A tyrosine stands out from a helix of the target, a HEAT repeat domain-containing protein from Rhodospirillales, offering both a ring to pack against and a hydroxyl for hydrogen bonding. The binder is a nanobody, numbered sequentially along its chain, as is the target.

Target: MTAATLAKIATLRSGDIARRYQPSERVIKALQAAPTADGAVRALLDGDSPEATIELLAHALPKREALWWAATCVRERLPDPAPKGEVQMLDAAEEWVRKPTDEARRATYALATANGMDSPAGVVAAGVFFAGDSLAPAGQQAVPPPGHLVGVMVSNALRLSAVRREPEQARQWLARFVEIGVDIASGGSGRKREA

Starting nanobody: QVQLQESGGGLVQAGGSLRLSCAASERTENLLAVGWFRQAPGREREFLAQIFSEGDVTYYAESVKDRTTISRDNAKNTVYLEMNNLNADDTGIYFCAAMAVTSSYYSRVIKYWGQGTQVTVSS

The two are predicted to dock like this:
């Protein structure tokens, strides 16, 4: 019986991932056990390793999908009432995913600096900024962001959201985030959109 | 874990300058970014300036950009905030903050805050 392919990472080899960042021991074992990122993700799913699965997916997904995943999960975990600054940052991040212009990217970062990067939404907003070609202000000589930062930001935003409010339920939330991430990696939207 | 210690606060005369130091327990070039914030009583914390370790790229809040400089001294593991032409609105507690990637096998970004240093601008 053949497992379904994760379309958004289908061409990605395990060796390519191993060069992107410094994986955890659990992820290294999965990458060594499978020739593809898809296979490594499935090995972690079979082993019920949600933290390692989140780490690997955060670095394997294309940057727009990874940041959509993070924004979706962080929004699901917002407190009630939701902090206005975090909602603004998530809305800006989602707008960038839809229209990934440099202007939208920089607008998202301006909100992160104004609201602080302490919150999961702030980490997502920083991730959006790091997804572009330059850390430098517009019109200045480009300074490329380190290529692994988006994956780091996505992974951290999800971990922070999992422990939010009810930290004893963190494992259940990590499992939920894995489900959303697998859906997005398969080409899904990550859930129905709410009005 | 990264520890941050602010120093250089105190009483400053209006029109004067301040130079704050943020000493880090880890090499500052290994911190993704270091920034300065301030908080006046009864007000929300306000961003002032940030420096990225990559390329020493700096950002400044519009309200202070013309009189503020952030800089890094790697030999002392210290980030500085210099601000000129102070006025009473500059009174508050000044905080250093750093964003670091941990060296563990689960790559993480962690935000660290100093305890703050009081700056009071007298007329």
């Amino acid at each position: 019986m053949t497992a379904a392919t994760l379309a958004k990472i289908a061409t990605l080899r395990s060796g390519d991932i191993a060069r992107r960042y410094q994986p955890s021991e659990r992820v290294i074992k999965a990458l060594q056990a499978a020739p593809t990122a898809d296979g490594a993700v499935r090995a972690l799913l079979d082993g019920d390793s949600p933290e390692a699965t989140i780490e690997l997916l955060a670095h394997a997904l294309p940057k727009r999908e990874a940041l959509w995943w993070a924004a979706t999960c962080v929004r699901e975990r917002l407190p009630d009432p939701a902090p206005k600054g975090e909602v603004q940052m998530l809305d800006a991040a989602e707008e960038w995913v839809r229209k990934p212009t440099d202007e939208a990217r920089r607008a998202t970062y301006a909100l992160a600096t104004a609201n602080g990067m302490d919150s999961p939404a702030g980490v997502v907003a920083a991730g959006v900024f790091f997804a572009g070609d330059s850390l430098a202000p517009a019109g200045q000589q480009a300074v490329p962001p380190p290529g692994h930062l988006v994956g780091v930001m996505v992974s951290n935003a999800l971990r922070l959201s999992a422990v939010r409010r009810e930290p004893e339920q963190a494992r259940q939330w990590l499992a939920r985030f894995v489900e959303i991430g697998v859906d997005i990696a398969s080409g899904g939207s990550g859930r129905k959109r709410e009005a | 874990q990264v520890q941050l210690q602010e120093s250089g606060g105190g009483l400053v005369q209006a029109g004067g300058s301040l130079r704050l130091s943020c000493a880090a327990s880890e090499r500052t070039e290994n911190l993704l970014a270091v920034g300065w914030f301030r908080q006046a009583p009864g007000r929300e914390r306000e961003f002032l300036a940030q420096i990225f370790s990559e390329g020493d790229v700096t950002y400044y809040a519009e309200s202070v950009k013309d009189r503020t400089t952030i800089s890094r001294d790697n030999a002392k593991n210290t980030v500085y905030l210099e601000m000129n032409n102070l006025n009473a609105d500059d009174t508050g507690i000044y905080f250093c903050a750093a964003m670091a990637v941990t060296s563990s096998y689960y790559s993480r970004v962690i935000k660290y805050w100093g305890q703050g240093t009081q700056v009071t601008v007298s007329s």

That tyrosine is the target's Y109. The nanobody's CDR2 loop meets it and the nonpolar surface nearby, while CDR3 lies along the target's V152, M153 and N156. Nothing here is measured: the structures are models, and every verdict on binding is computed. Each mutant is built on the best design so far, the incumbent, and compared with it.

## Mutant 1: positions 58 and 107

What happens when T58A/S107L changes CDR2 and CDR3 together?

Result: The mutant scores far below the starting design. Binder T58 only grazed target P137, while S107 lay against target V152 and hydrogen-bonded through its backbone to N156. The mutant has no reliable modelled placement, and neither substitution can be blamed alone.

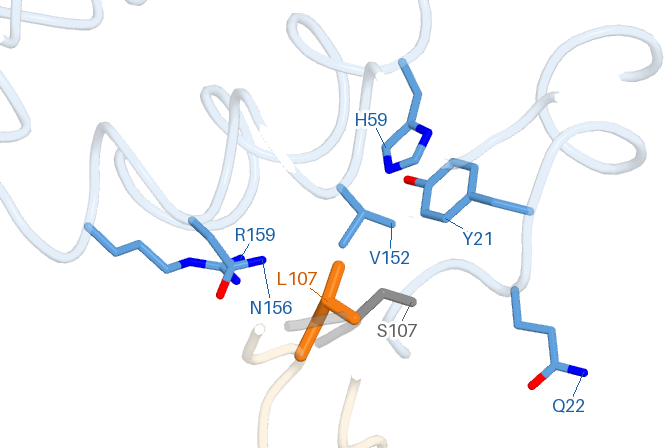
S107L laid onto the earlier pose near target V152 and N156, with the old side chain gray, the new one orange and target residues blue. Dashes in these pictures mark polar contacts in a single prediction; the text counts only contacts that most of the models share.

## Mutant 2: position 54

How does E54V, replacing an acid in CDR2, fare?

Result: It ranks level with the incumbent, which stays. The glutamate rested on target L135, V143 and P146; valine keeps L135 and P146. These neighbours are nonpolar, so the charge probably contributes little.

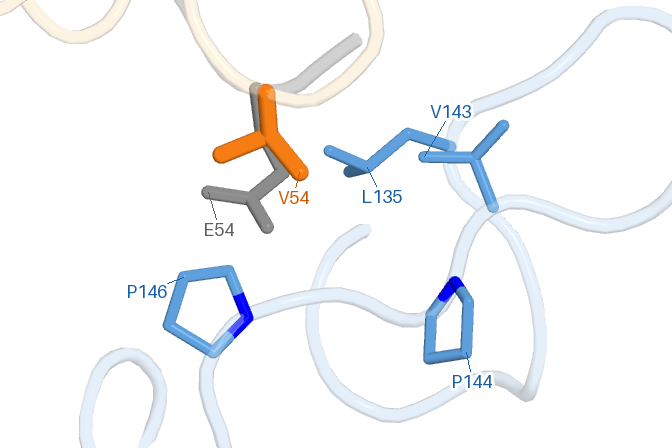
E54V beside target L135, V143 and P146.

## Mutant 3: position 109

Does one extra carbon, V109L in CDR3, matter?

Result: The substitution is predicted to stabilize the complex, and this mutant becomes the incumbent. Leucine keeps valine's packing on target M153 and N156 and the backbone hydrogen bond to N156, but trades V152 for V123. Its longer reach seems to fit this nonpolar patch better.

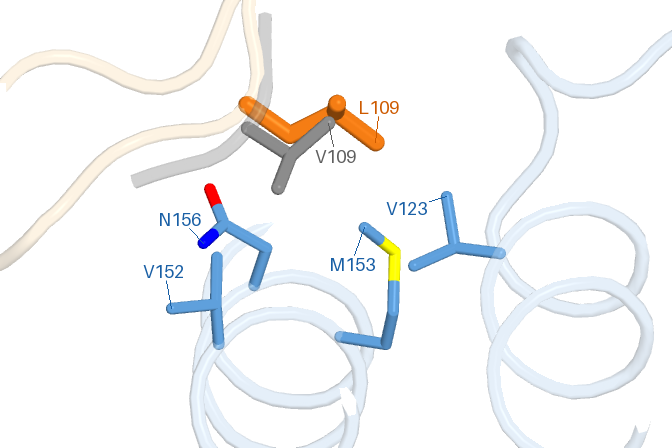
V109L among target V123, V152, M153 and N156.

## Mutant 4: position 59

What follows from Y59V in CDR2?

Result: The mutant is predicted to bind far more weakly. Tyrosine packed on target F129, L135 and P137, and hydrogen-bonded to R106 and the backbone of L135 and A136. Valine merely brushes L135 and appears too short to fill the space.

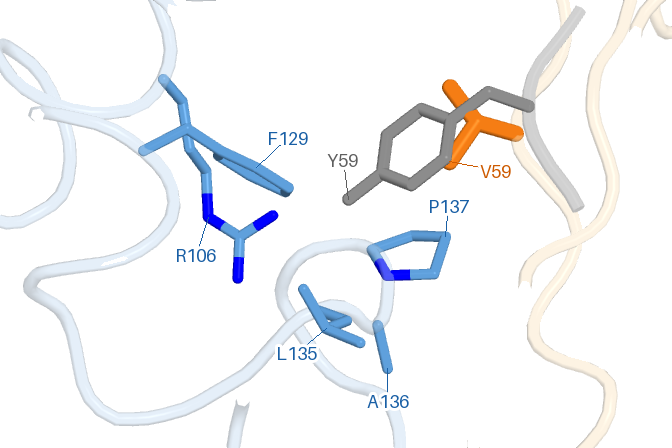
Y59V with target R106, F129, L135, A136 and P137.

## Mutant 5: position 105

What does Y105K, a positive charge in CDR3, do?

Result: The ranking hardly moves, so the incumbent stands. Tyrosine touched target S24 and I28, and lysine retains only S24, suggesting that the ring adds little.

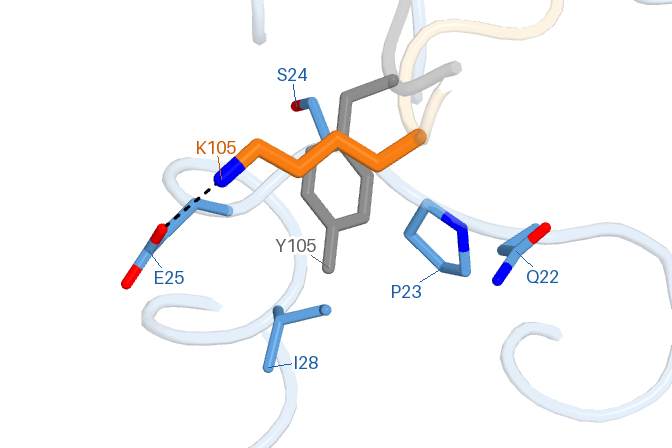
Y105K near target S24 and I28.

## Mutant 6: position 57

How does the polar substitution V57N in CDR2 compare?

Result: It ranks far lower. Valine sat against target A136 and V143, and with asparagine the complex cannot be modelled confidently. An amide here may give up water without finding hydrogen-bond partners.

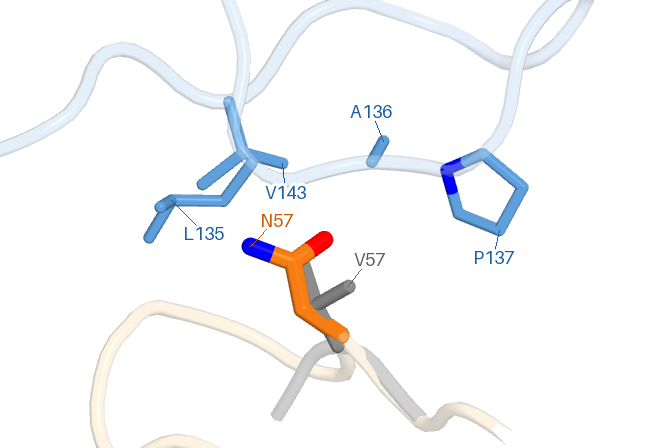
V57N laid onto the earlier pose, beside target A136 and V143.

## Mutant 7: position 52

What if F52G removes a CDR2 side chain altogether?

Result: The complex is predicted to be greatly destabilized. Phenylalanine nestled among target Y109, F129, F130 and L135. Glycine presumably leaves this aromatic pocket empty, and no dependable pose emerges.

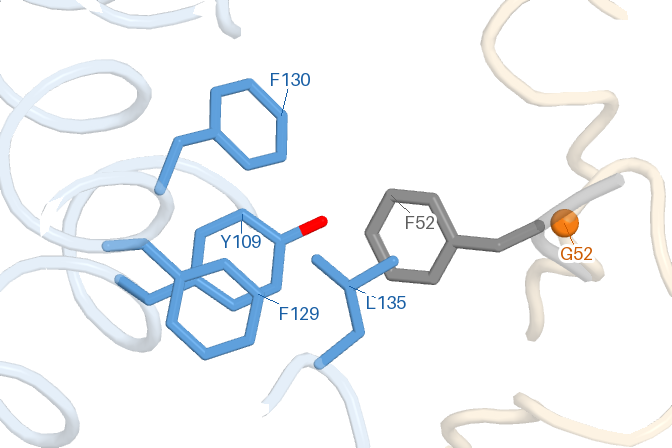
F52G laid onto the earlier pose, among target Y109, F129, F130 and L135.

## Mutant 8: positions 52 and 101

What comes of F52T/V101W, shrinking a CDR2 residue and enlarging one in CDR3?

Result: The pair scores far below the incumbent. Binder F52 occupied the aromatic pocket and V101 touched target V152; the mutant's placement is uncertain. Losing the phenylalanine could be enough, given F52G, but tryptophan's effect cannot be separated.

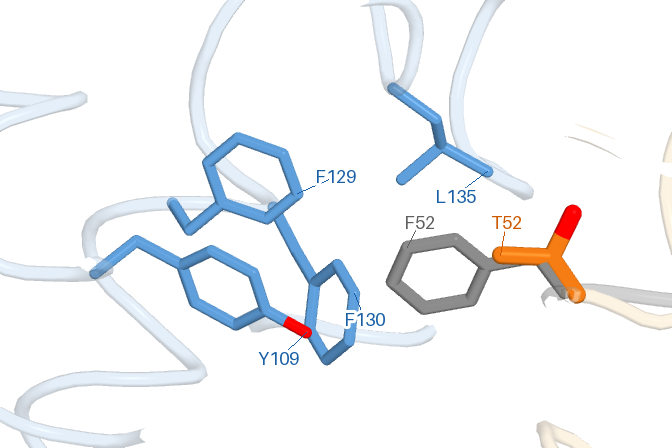
F52T laid onto the earlier pose, among target Y109, F129, F130 and L135.

## Mutant 9: position 59

Where does Y59L rank?

Result: It scores about even with the incumbent and is not kept. Leucine loses tyrosine's hydrogen bonds but still packs on target F129 and P137 and adds target Y109. Compared with valine, this suggests that reaching the nonpolar surface can compensate for the missing bonds.

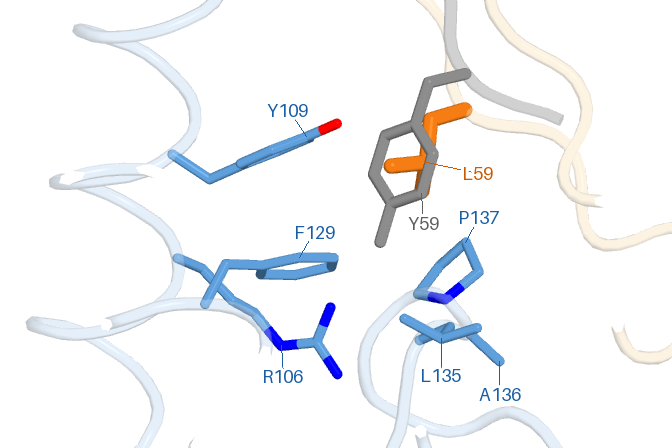
Y59L with target Y109, F129 and P137.

## Mutant 10: position 55

What is the effect of G55E in CDR2?

Result: Predicted binding is essentially unchanged, and the glycine stays. It scarcely reached target V143, whereas glutamate lies against it. An added contact need not help, perhaps because a charged group gains little from a nonpolar neighbour.

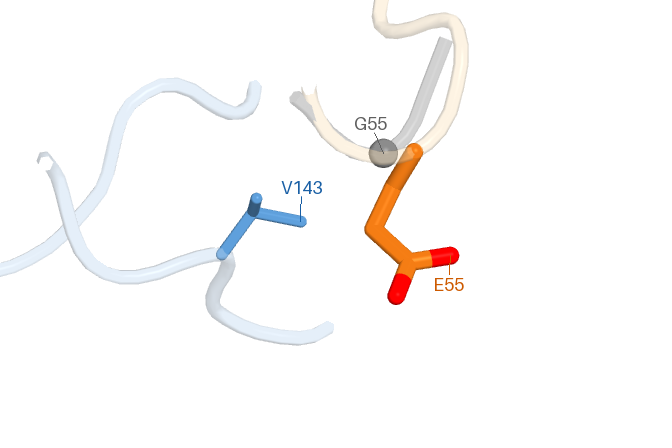
G55E next to target V143.

## Mutant 11: position 57

How does a larger nonpolar residue, V57F, perform?

Result: This mutant ranks far lower. Phenylalanine keeps valine's contacts with target A136 and V143 and adds L135 and P137, so the contacts alone do not explain the drop. Together with V57N, it suggests that the position needs to be both compact and nonpolar.

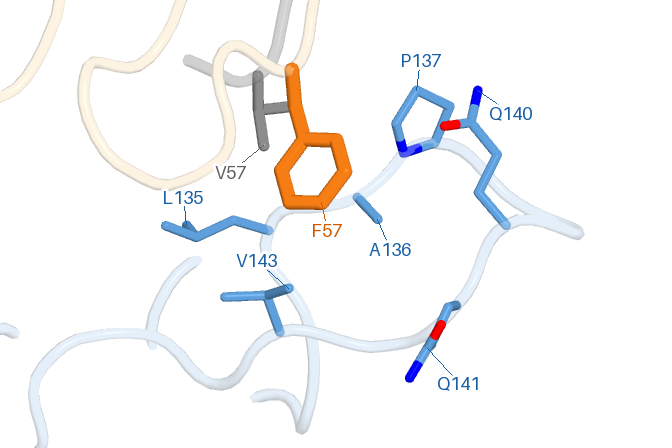
V57F against target L135, A136, P137 and V143.

## Mutant 12: positions 55 and 59

What does G55A/Y59Q do to CDR2?

Result: Weaker binding is predicted. Alanine settles on target V143, which glycine only skimmed. Glutamine retains tyrosine's contact with target P137 and its hydrogen bond to the L135 backbone, but loses F129 and the bonds to R106 and A136. Losing F129 fits the pattern of valine and leucine, though neither substitution is tested alone.

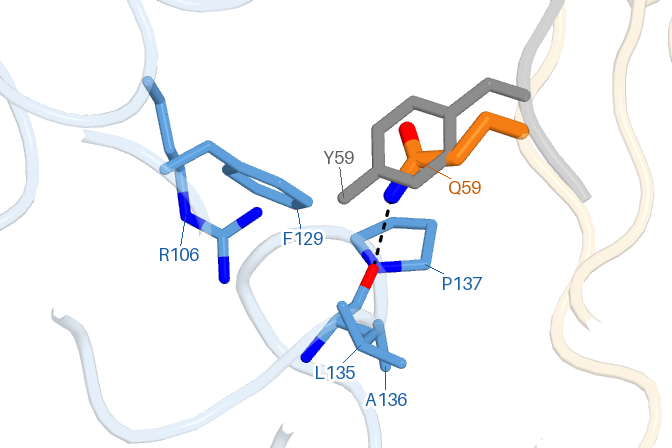
Y59Q with target R106, F129, L135, A136 and P137.

## Mutant 13: position 111

What happens when K111M removes a charge from CDR3?

Result: The mutant scores below the incumbent. Lysine lay against target D118, forming a salt bridge in the starting model. Methionine touches target M117 instead, and binder V101 loses target V152. A positive charge near the aspartate probably helps.

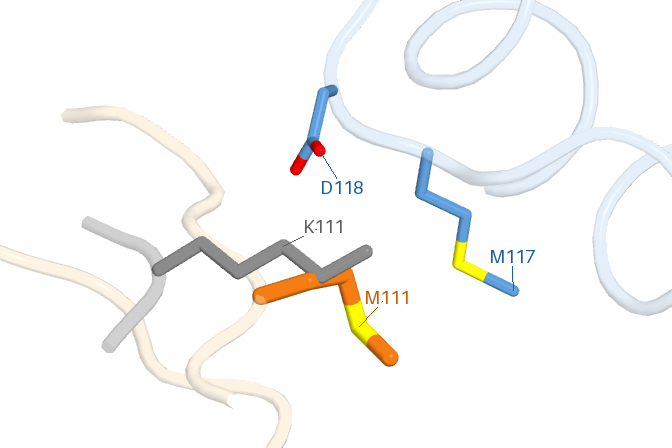
K111M near target M117 and D118.

## Mutant 14: position 106

What if Y106G removes a ring from CDR3?

Result: The mutant is predicted to bind more tightly and takes over as incumbent. Tyrosine leaned on target E51; glycine instead makes a backbone-to-backbone hydrogen bond with target Q22. Binder K111 regains its salt bridge to target D118, while binder Y105 stops packing on target S24. Glycine's flexibility may let the loop settle more favorably.

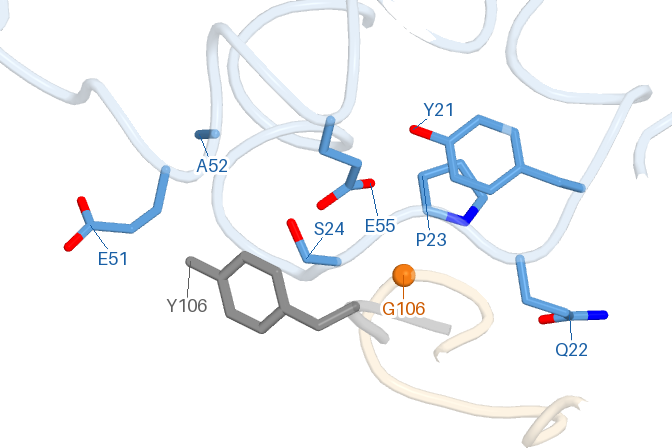
Y106G with target Q22, S24 and E51.

## Mutant 15: positions 105 and 107

How does Y105P/S107Q, on either side of that glycine, fare?

Result: It ranks higher, and both substitutions are carried forward. Proline, like the tyrosine, only skims target Q22 and S24, and also brushes P23. Binder S107 was by now hydrogen-bonded to the backbone of target Q22; glutamine preserves that bond and also packs against the residue. The packing or a stiffer loop could explain the gain, but the credit belongs to the pair.

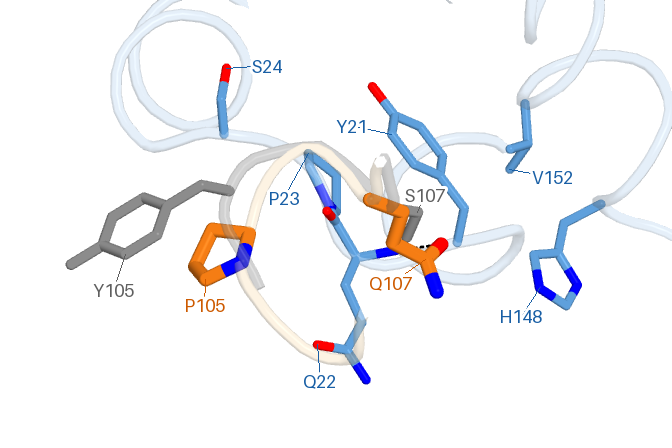
Y105P/S107Q beside target Q22, P23 and S24.

## Mutant 16: position 104

What does another CDR3 glycine, S104G, bring?

Result: It scores on a par with the incumbent, which remains. Serine hardly touched target Q22, while glycine's backbone hydrogen-bonds to it, and binder R45 gains a salt bridge to target D118. The contacts do not reveal why these additions bring no benefit.

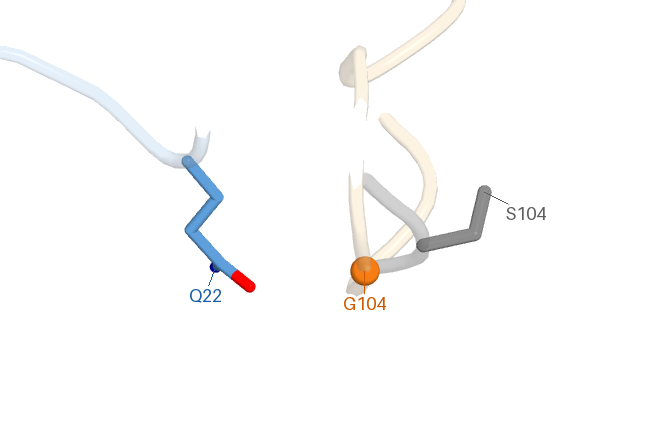
S104G next to target Q22.

## Mutant 17: position 101

What follows from trimming a CDR3 side chain with V101A?

Result: The substitution is predicted to destabilize the complex. Valine packed against target V152, which alanine scarcely reaches. Binder Q107 picks up target Y21, but that apparently does not replace the lost nonpolar contact.

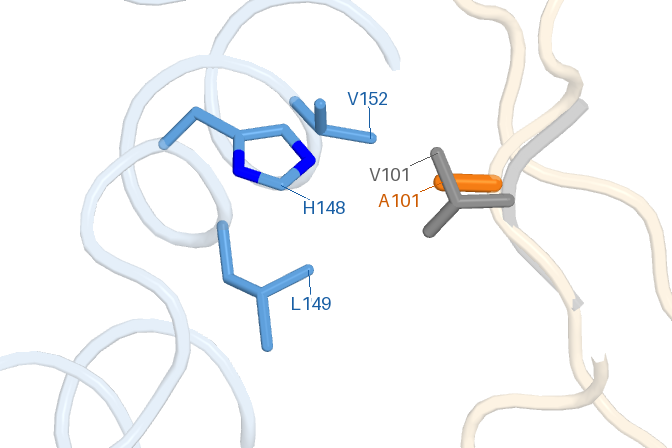
V101A near target H148, L149 and V152.

## Mutant 18: position 108

How does exchanging a CDR3 charge for a ring, R108Y, turn out?

Result: The mutant scores far below the incumbent. Arginine packed on target R159 despite their like charges. Tyrosine packs on target N156 and R159 and hydrogen-bonds to R159, which looks attractive. However, binder L109 loses its packing on target V123 and N156, so the ring may disturb a more valuable neighbour.

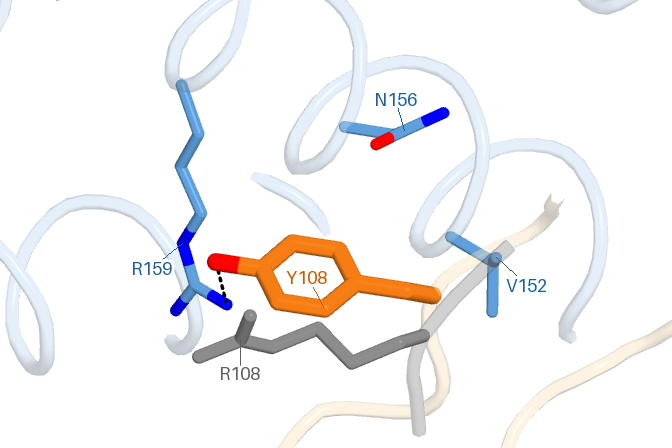
R108Y with target V152, N156 and R159.

## What the target wants

The best design carries Y105P/Y106G/S107Q/V109L. It ranks far above the start, and its interface is predicted with confidence.

Final nanobody: QVQLQESGGGLVQAGGSLRLSCAASERTENLLAVGWFRQAPGREREFLAQIFSEGDVTYYAESVKDRTTISRDNAKNTVYLEMNNLNADDTGIYFCAAMAVTSSPGQRLIKYWGQGTQVTVSS

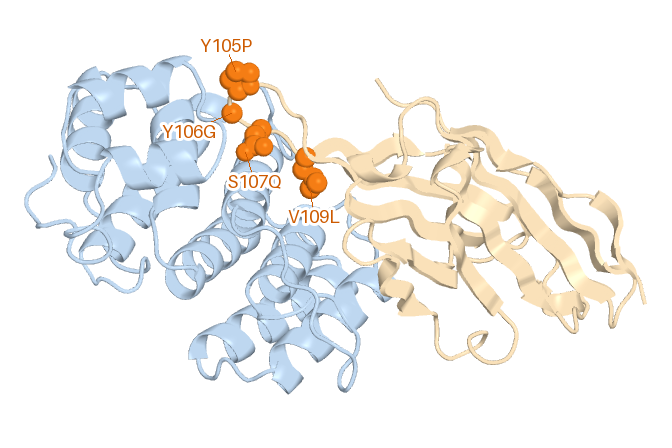
The whole final complex, with the target pale blue, the binder pale orange and side chains that differ from the start as orange spheres.

In CDR2, the predictions favor phenylalanine at 52 for the target's aromatic pocket, compact valine at 57, and tyrosine or leucine at 59 to reach target F129. Binder L32, F47 and Q50 also contact the target but remain untested.

In CDR3, they favor leucine at 109 against target V123 and M153, valine at 101 against target V152, and lysine at 111 near target D118. Along the target's Q22 loop, they favor glycine at 106, flanked by the proline and glutamine pair.

Binder positions 54, 55, 104 and 105 tolerate the single substitutions tried. The predictions argue against emptying the pocket at 52, placing a polar or bulky residue at 57, shortening 59 to valine or 101 to alanine, and removing the charge at 111. They also favor keeping arginine over tyrosine at 108, even with a like charge nearby.